# A helical minibinder against a bacterial cupin

The starting design is an 87-residue minibinder that lays its second helix across the strands and adjoining loops of a bacterial cupin type-2 domain-containing protein. Helix 1 and the loop after helix 2 add contacts with the target's loops. All structures and binding effects described here are computed predictions, not experimental measurements.

Target sequence: MKISANKLLQQIPGAITENWPMGERFARGLNHGSMSVELYAPQNEDPQKPHDQDELYFIIEGSSLLLIEDSEFECAPGDAFFVKAGQAHHFFKFSEDFKTWVVFWGPMGGEADLP

Starting binder: MSKEELIEEIRATLREIGKFMNKEDAAYYRMVRSFRNYVRSMRRNALERLIRATERVLEEHAERLSEEQIALFIRAYELMEELRALQ

In silico complex, binder last:
């Protein structure tokens, strides 16, 4: 199964909702079990709150900074970022063309690492 | 309780449920995904799907669950119903 970032981008902005009064800046590409893959293309501000599942970002295009708790990272195409369930994070100072895959998976509260 | 407080109580309750649910159980993971989907957008349809997913897990597992475990599902369901009333 293939999902296309360009095709998903055509769905953004999505529905106007309470959390997204200017329309959703994400589009869901696929689901499998607990896992889902979305395209995320924030605009102006990244209003996201900590998520209940573990997640990976795979940067597609553009530039940004990413704050994960107290750690700040530069984002460029080809970078990947792991965010544990419950960690506060947001993108900021991103370019107009900034977009990323985000993958969520696993149980509520995430998984413990294996020893 | 406010909408936000209800969501936090549901989150905490679902975490407790996750401690005893089989990690290979599709119905449990459908419930987890439904909760994330609801919280991400706060859409009424997503809340309805979460409620149905929660009911399904309880129905499929009731005979295997202790009274304490069933009480957690009932608590989650009641909180979701209260949240639905606020929508």
């Amino acid at each position: 199964m293939k999902i296309s970032a360009n095709k998903l981008l055509q769905q953004i902005p999505g529905a106007i909702t309470e959390n997204w009064p200017m329309g959703e800046r994400f589009a869901r590409g696929l689901n499998h079990g607990s896992m889902s893959v979305e395209l995320y293309a924030p605009q102006n501000e990244d209003p996201q709150k900590p998520h209940d599942q573990d997640e990976l970002y795979f940067i597609i295009e553009g530039s940004s900074l990413l704050l994960i708790e107290d750690s700040e990272f530069e984002c460029a195409p080809g970078d990947a970022f792991f965010v544990k369930a419950g960690q506060a994070h947001h993108f900021f100072k991103f370019s107009e063309d900034f977009k990323t895959w985000v993958v969520f998976w696993g149980p509520m509260g995430g998984e413990a690492d294996l020893p | 309780m406010s909408k936000e407080e209800l969501i936090e109580e549901i989150r905490a309750t679902l975490r407790e449920i996750g401690k005893f649910m089989n990690k290979e159980d599709a119905a449990y993971y459908r419930m987890v995904r439904s909760f994330r989907n609801y919280v991400r957008s706060m859409r009424r349809n997503a809340l309805e799907r979460l409620i149905r997913a929660t009911e399904r897990v309880l129905e499929e597992h009731a005979e295997r669950l202790s009274e304490e475990q069933i009480a957690l599902f009932i608590r989650a369901y009641e909180l979701m119903e209260e949240l639905r009333a606020l929508q």

Each mutant is made from, and compared with, the best design at that point, which I call the parent.

## The arginines facing the target's Asp52 and Glu38

R11E, in helix 1, is predicted to be detrimental to binding. The binder's Arg11 rests against the target's Asp52 and forms a salt bridge with it. The mutant cannot be placed reliably, but setting one carboxylate beside another would plausibly turn attraction into repulsion.

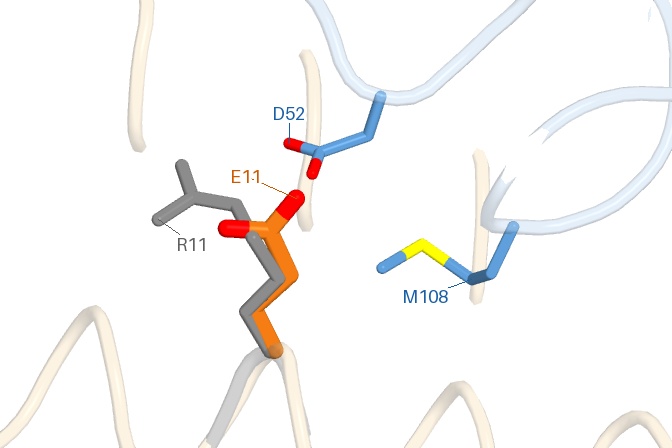
R11E overlaid on the parent's pose near the target's Asp52 and Met108, with the old side chain gray, the new one orange and target residues blue. These views use one predicted model apiece and draw its polar contacts as dashes; the text goes by what most predictions agree on, which may be fewer bonds.

R36P, in helix 2, has a strongly unfavorable predicted effect. The binder's Arg36 hydrogen-bonds to the target's Ser36 and Gln53, pairs with Glu38 and lies against Phe104. No dependable pose emerges with proline, which cannot supply those polar bonds and probably distorts the helix too.

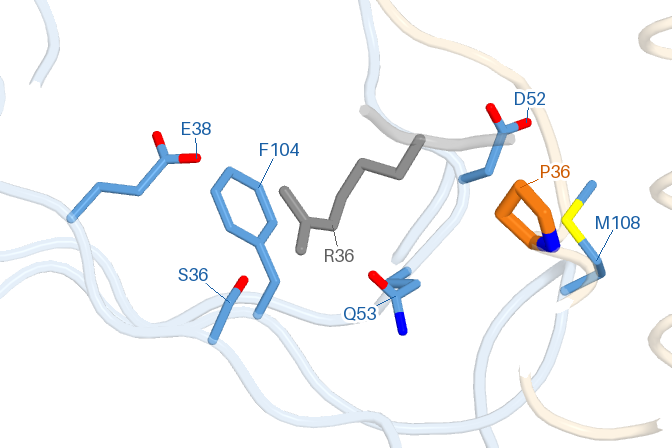
R36P overlaid on the parent's pose, with the target's Ser36, Glu38, Gln53 and Phe104.

## Helix 2 and its flanking contacts

Combining R15M, V32Y, R33N and M42Y gives a large computed loss against the parent. In the parent, Arg15 touches the target's Met108 and Gly109, Val32 its Gln53 and Met108, Arg33 its Asn31 and Gly33, and Met42 its Asn19. The mutant's placement is uncertain, and no single mutation can be blamed.

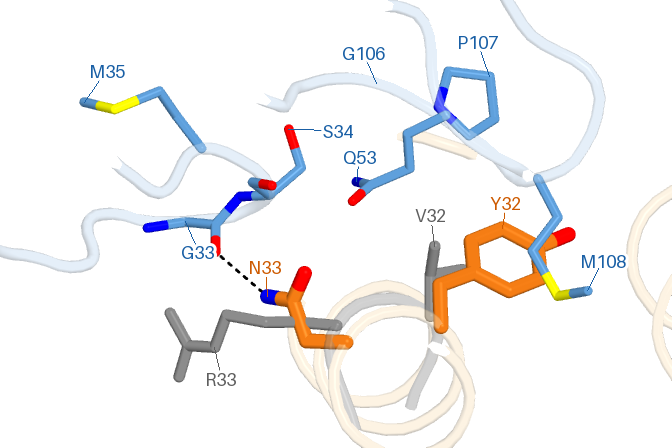
V32Y and R33N, with the target's Gly33, Ser34, Gln53 and Met108.

R33F is expected to leave binding about as tight as before. The binder's Arg33 loses its hydrogen bond to the backbone of the target's Gly33, and the ring only grazes the target's Asn31 and Ser36. That bond therefore seems dispensable. The parent stays.

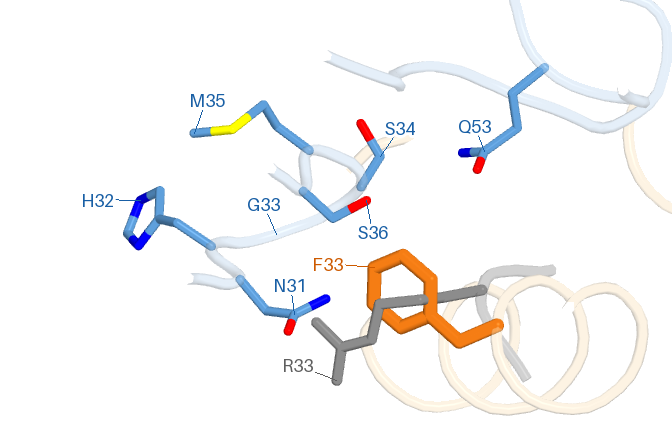
R33F, with the target's Asn31, Gly33 and Ser36.

The N37D mutant is modelled as better able to bind. The binder's Asn37 hydrogen-bonds to Arg28 on a target strand, and aspartate makes this a salt bridge with almost no change in size. The charge pairing probably outweighs the backbone hydrogen bonds lost to the target's Thr17 and Trp20. N37D is carried forward.

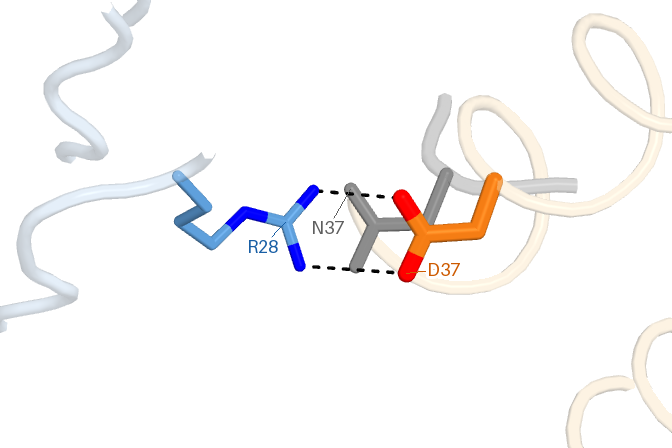
N37D beside the target's Arg28.

R15L, in helix 1, has essentially no predicted effect. In this parent, Arg15 pairs with the target's Asp52 and touches Gly109, whereas leucine leans on the target's Met108. Hydrophobic contact may compensate for the lost salt bridge. The mutation is not kept.

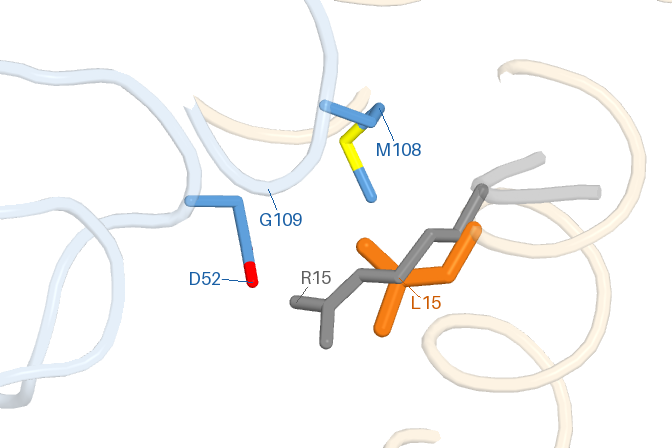
R15L, with the target's Asp52, Met108 and Gly109.

Together, K3R, V32Y, R33H and M42H are predicted to be detrimental. The binder's Arg3 keeps the salt bridge to the target's Glu18, while its His42 and His33 hydrogen-bond to Glu18 and the Gly33 backbone, respectively. Its Tyr32 still meets the target's Met108 but loses Gln53. These modest changes do not clearly explain the loss.

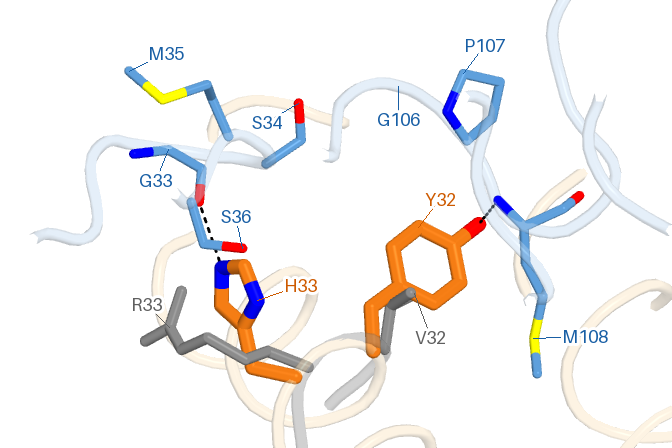
R33H and V32Y, with the target's Gly33, Ser34, Pro107 and Met108.

## The target loops around Gly33 and Pro107

The computed effect of Y29G, in helix 2, is strongly favorable. The binder's Tyr29 lies against the target's Ser34, Gly106 and Pro107, while glycine scarcely reaches Gly33 and Ser34. Other binder residues now make contact: Lys23 and Val32 with the target's Pro107, and Arg30 with its Gly33. My inference is that the bulky ring keeps the helix from settling against these loops. Although the binder's Arg15 and Arg36 lose their salt bridges, this mutant becomes the parent.

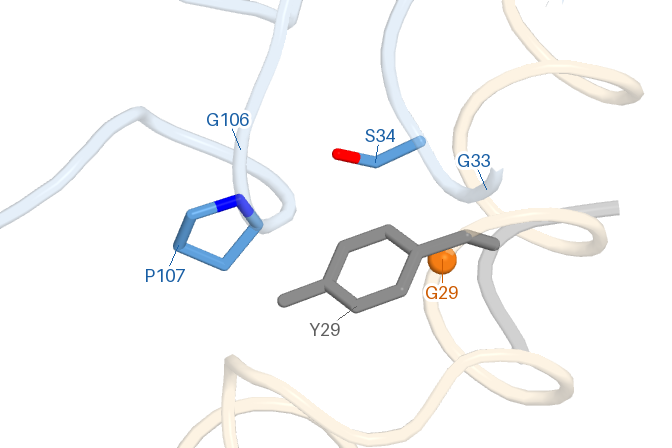
Y29G, with the target's Gly33, Ser34, Gly106 and Pro107.

## The strand face beneath helix 2

Relative to this parent, R11K, R33N, R40K and R43H together produce a large predicted loss. The lysines retain the salt bridges to the target's Asp52 and Glu38. The binder's His43 still touches the target's Thr17, and its Asn33 hydrogen-bonds to the target's Ser34, Ser36 and Gln53. The contacts offer no good explanation, and the mutations' effects cannot be separated.

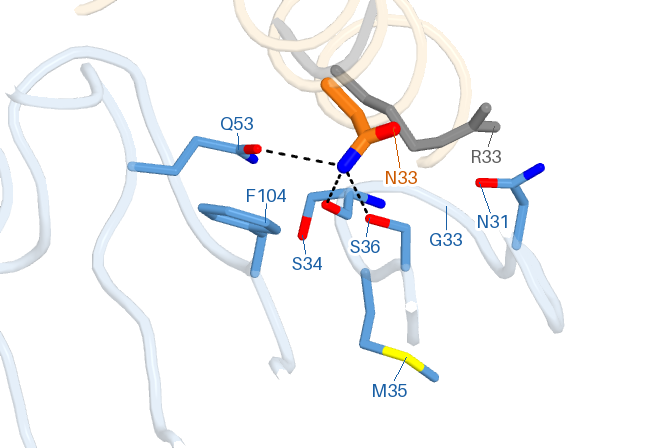
R33N, with the target's Asn31, Ser34, Ser36 and Gln53.

R36P, made in the current parent, is expected to leave binding much weaker. Here the binder's Arg36 lacks its salt bridge but still bonds to the target's Ser36 and Gln53 and lies against His51 and Phe104. Proline again yields no trustworthy pose, consistent with lost contacts and a disturbed helix.

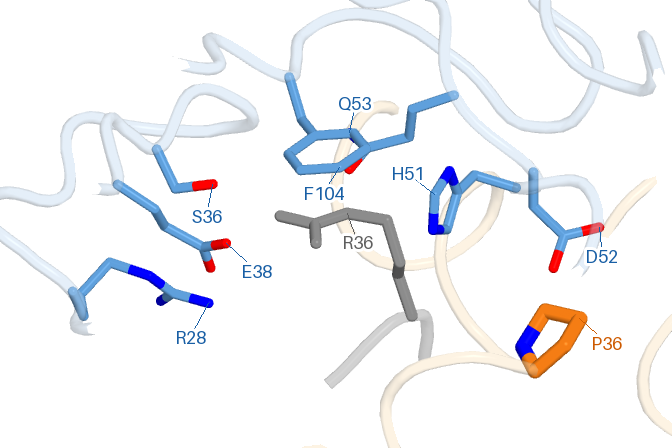
R36P overlaid on the parent's pose, with the target's Ser36, His51, Gln53 and Phe104.

The R36K mutant is modelled as less able to bind. Lysine preserves the charge and the packing against the target's Gln53 and Phe104, but not the hydrogen bonds to Ser36 and Gln53. Charge alone appears insufficient: arginine's broad guanidinium can span partners that a single amino group struggles to reach.

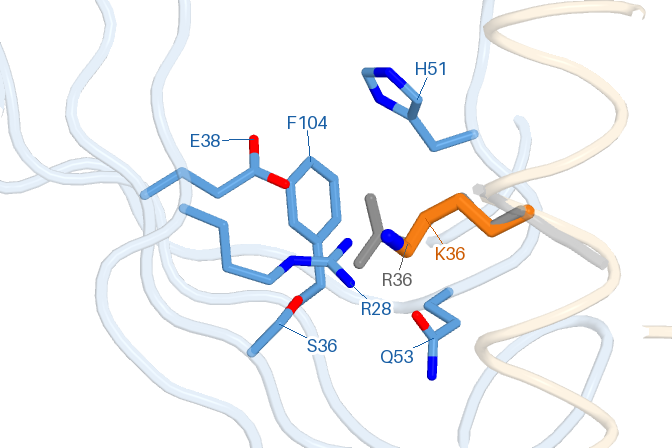
R36K, with the target's Ser36, Gln53 and Phe104.

K3L, Y28F, R33A and D37F together are favorable in the prediction. The binder's Phe37 trades the salt bridge for packing against the target's Phe26 and Arg28, whose flat side chains suit an aromatic partner. Its Ala33 touches the target's Ser34 and removes a positive charge near Arg28. Its Leu3 gives up the salt bridge to the target's Glu18, and its Phe28 no longer holds Pro107 or Met108. Elsewhere, the binder's Arg36 regains its pairing with the target's Glu38, and its Arg40 and Ser41 gain hydrogen bonds to Gln48 and Glu24, respectively. The credit belongs to the whole set, which is carried forward.

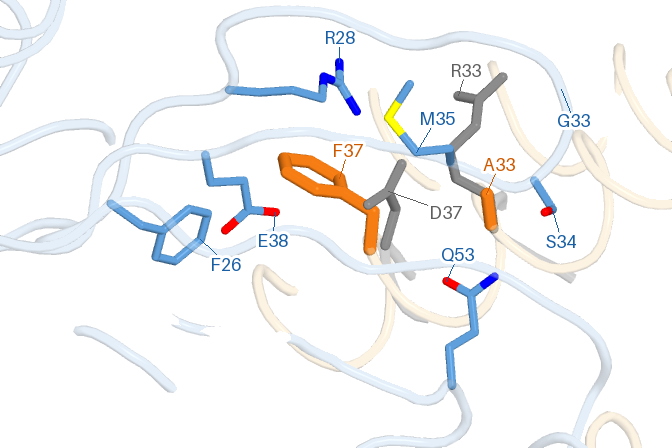
R33A and D37F, with the target's Phe26, Arg28 and Ser34.

## The end of helix 2 and the following loop

S41R is predicted to be highly detrimental to binding. The binder's Ser41 makes a backbone hydrogen bond with the target's Thr17 and also bonds to Glu24. The mutant has no reliable placement; arginine may simply be too large for this spot.

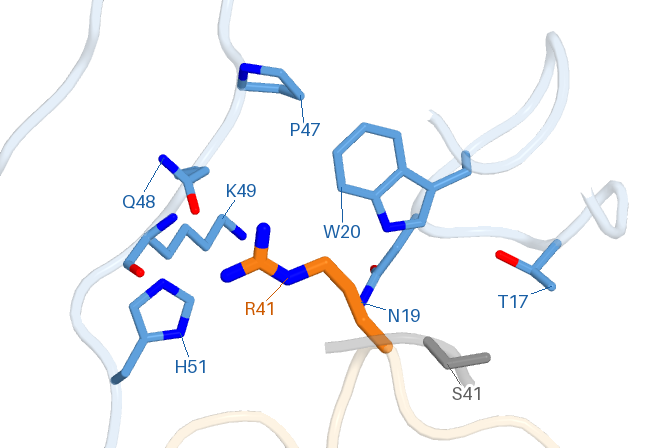
S41R overlaid on the parent's pose, with the target's Thr17, Asn19, Trp20 and Gln48.

The computed effect of R43N is roughly null. The binder's Arg43 touches the target's Ala15 and pairs with Glu24, while asparagine only brushes them. This loop salt bridge apparently adds little, and the parent is unchanged.

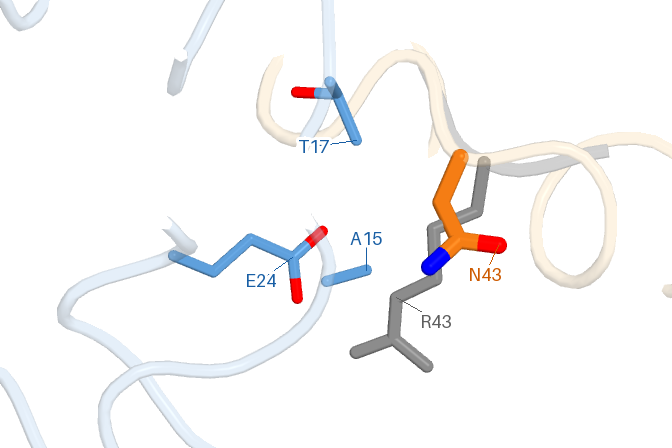
R43N, with the target's Ala15, Thr17 and Glu24.

## Around the target's Gln53

Against the parent, R36M comes out as a predicted loss. Methionine keeps contact with the target's Phe104 but forfeits the hydrogen bonds to Ser36 and Gln53 and the salt bridge to Glu38. As with lysine, a long side chain seems to do only part of arginine's job.

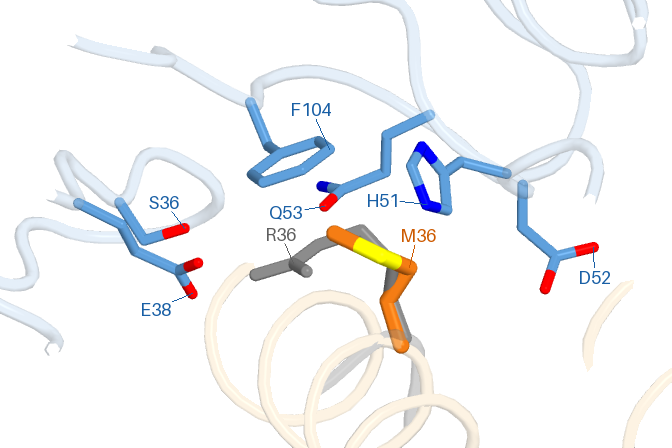
R36M, with the target's Ser36, Glu38, Gln53 and Phe104.

V32S is expected to leave the binder holding the target far less tightly. The binder's Val32 nestles against the target's Gln53 and Met108, and the mutant cannot be positioned with confidence. Small, polar serine presumably fails to replace that nonpolar packing.

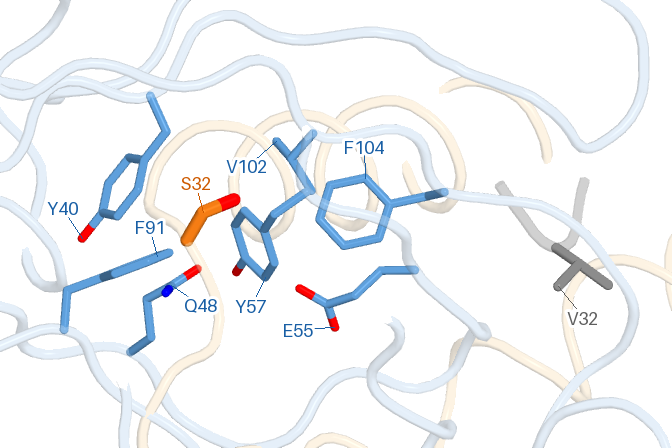
V32S overlaid on the parent's pose, with the target's Tyr40, Val102 and Phe104.

## The interface as a whole

The best design carries K3L, Y28F, Y29G, R33A and N37F, the last by way of aspartate. It is predicted to bind far better than the start, with a confidently modelled interface.

Final binder: MSLEELIEEIRATLREIGKFMNKEDAAFGRMVASFRFYVRSMRRNALERLIRATERVLEEHAERLSEEQIALFIRAYELMEELRALQ

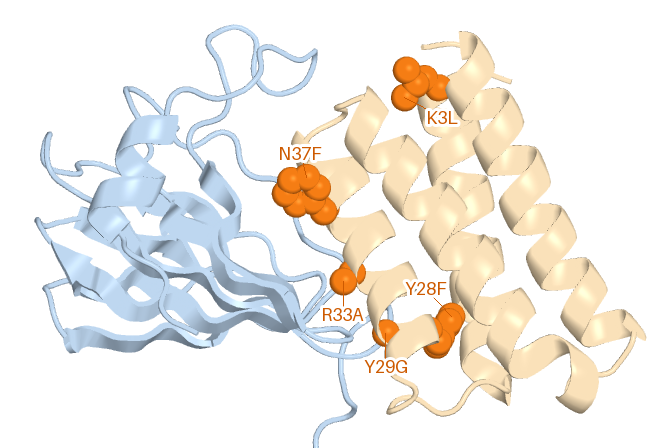
The final complex, with the target pale blue, the binder pale orange and side chains that differ from the start as orange spheres.

The predictions favor an interface built around the binder's Arg36, which engages the target's Ser36, Glu38, Gln53 and Phe104. They also favor a compact hydrophobic valine at binder position 32, serine at 41, and a positive residue at 11 facing the target's Asp52. The binder's Arg40 is well connected, though never tested alone.

At binder position 29, glycine fares much better than tyrosine. Position 37 should complement the target's Arg28: aspartate helps by itself, and phenylalanine works within a set that includes alanine at 33. The arginines at 15, 33 and 43 each appear replaceable. The predictions argue against proline, lysine or methionine at 36, glutamate at 11, serine at 32 and arginine at 41.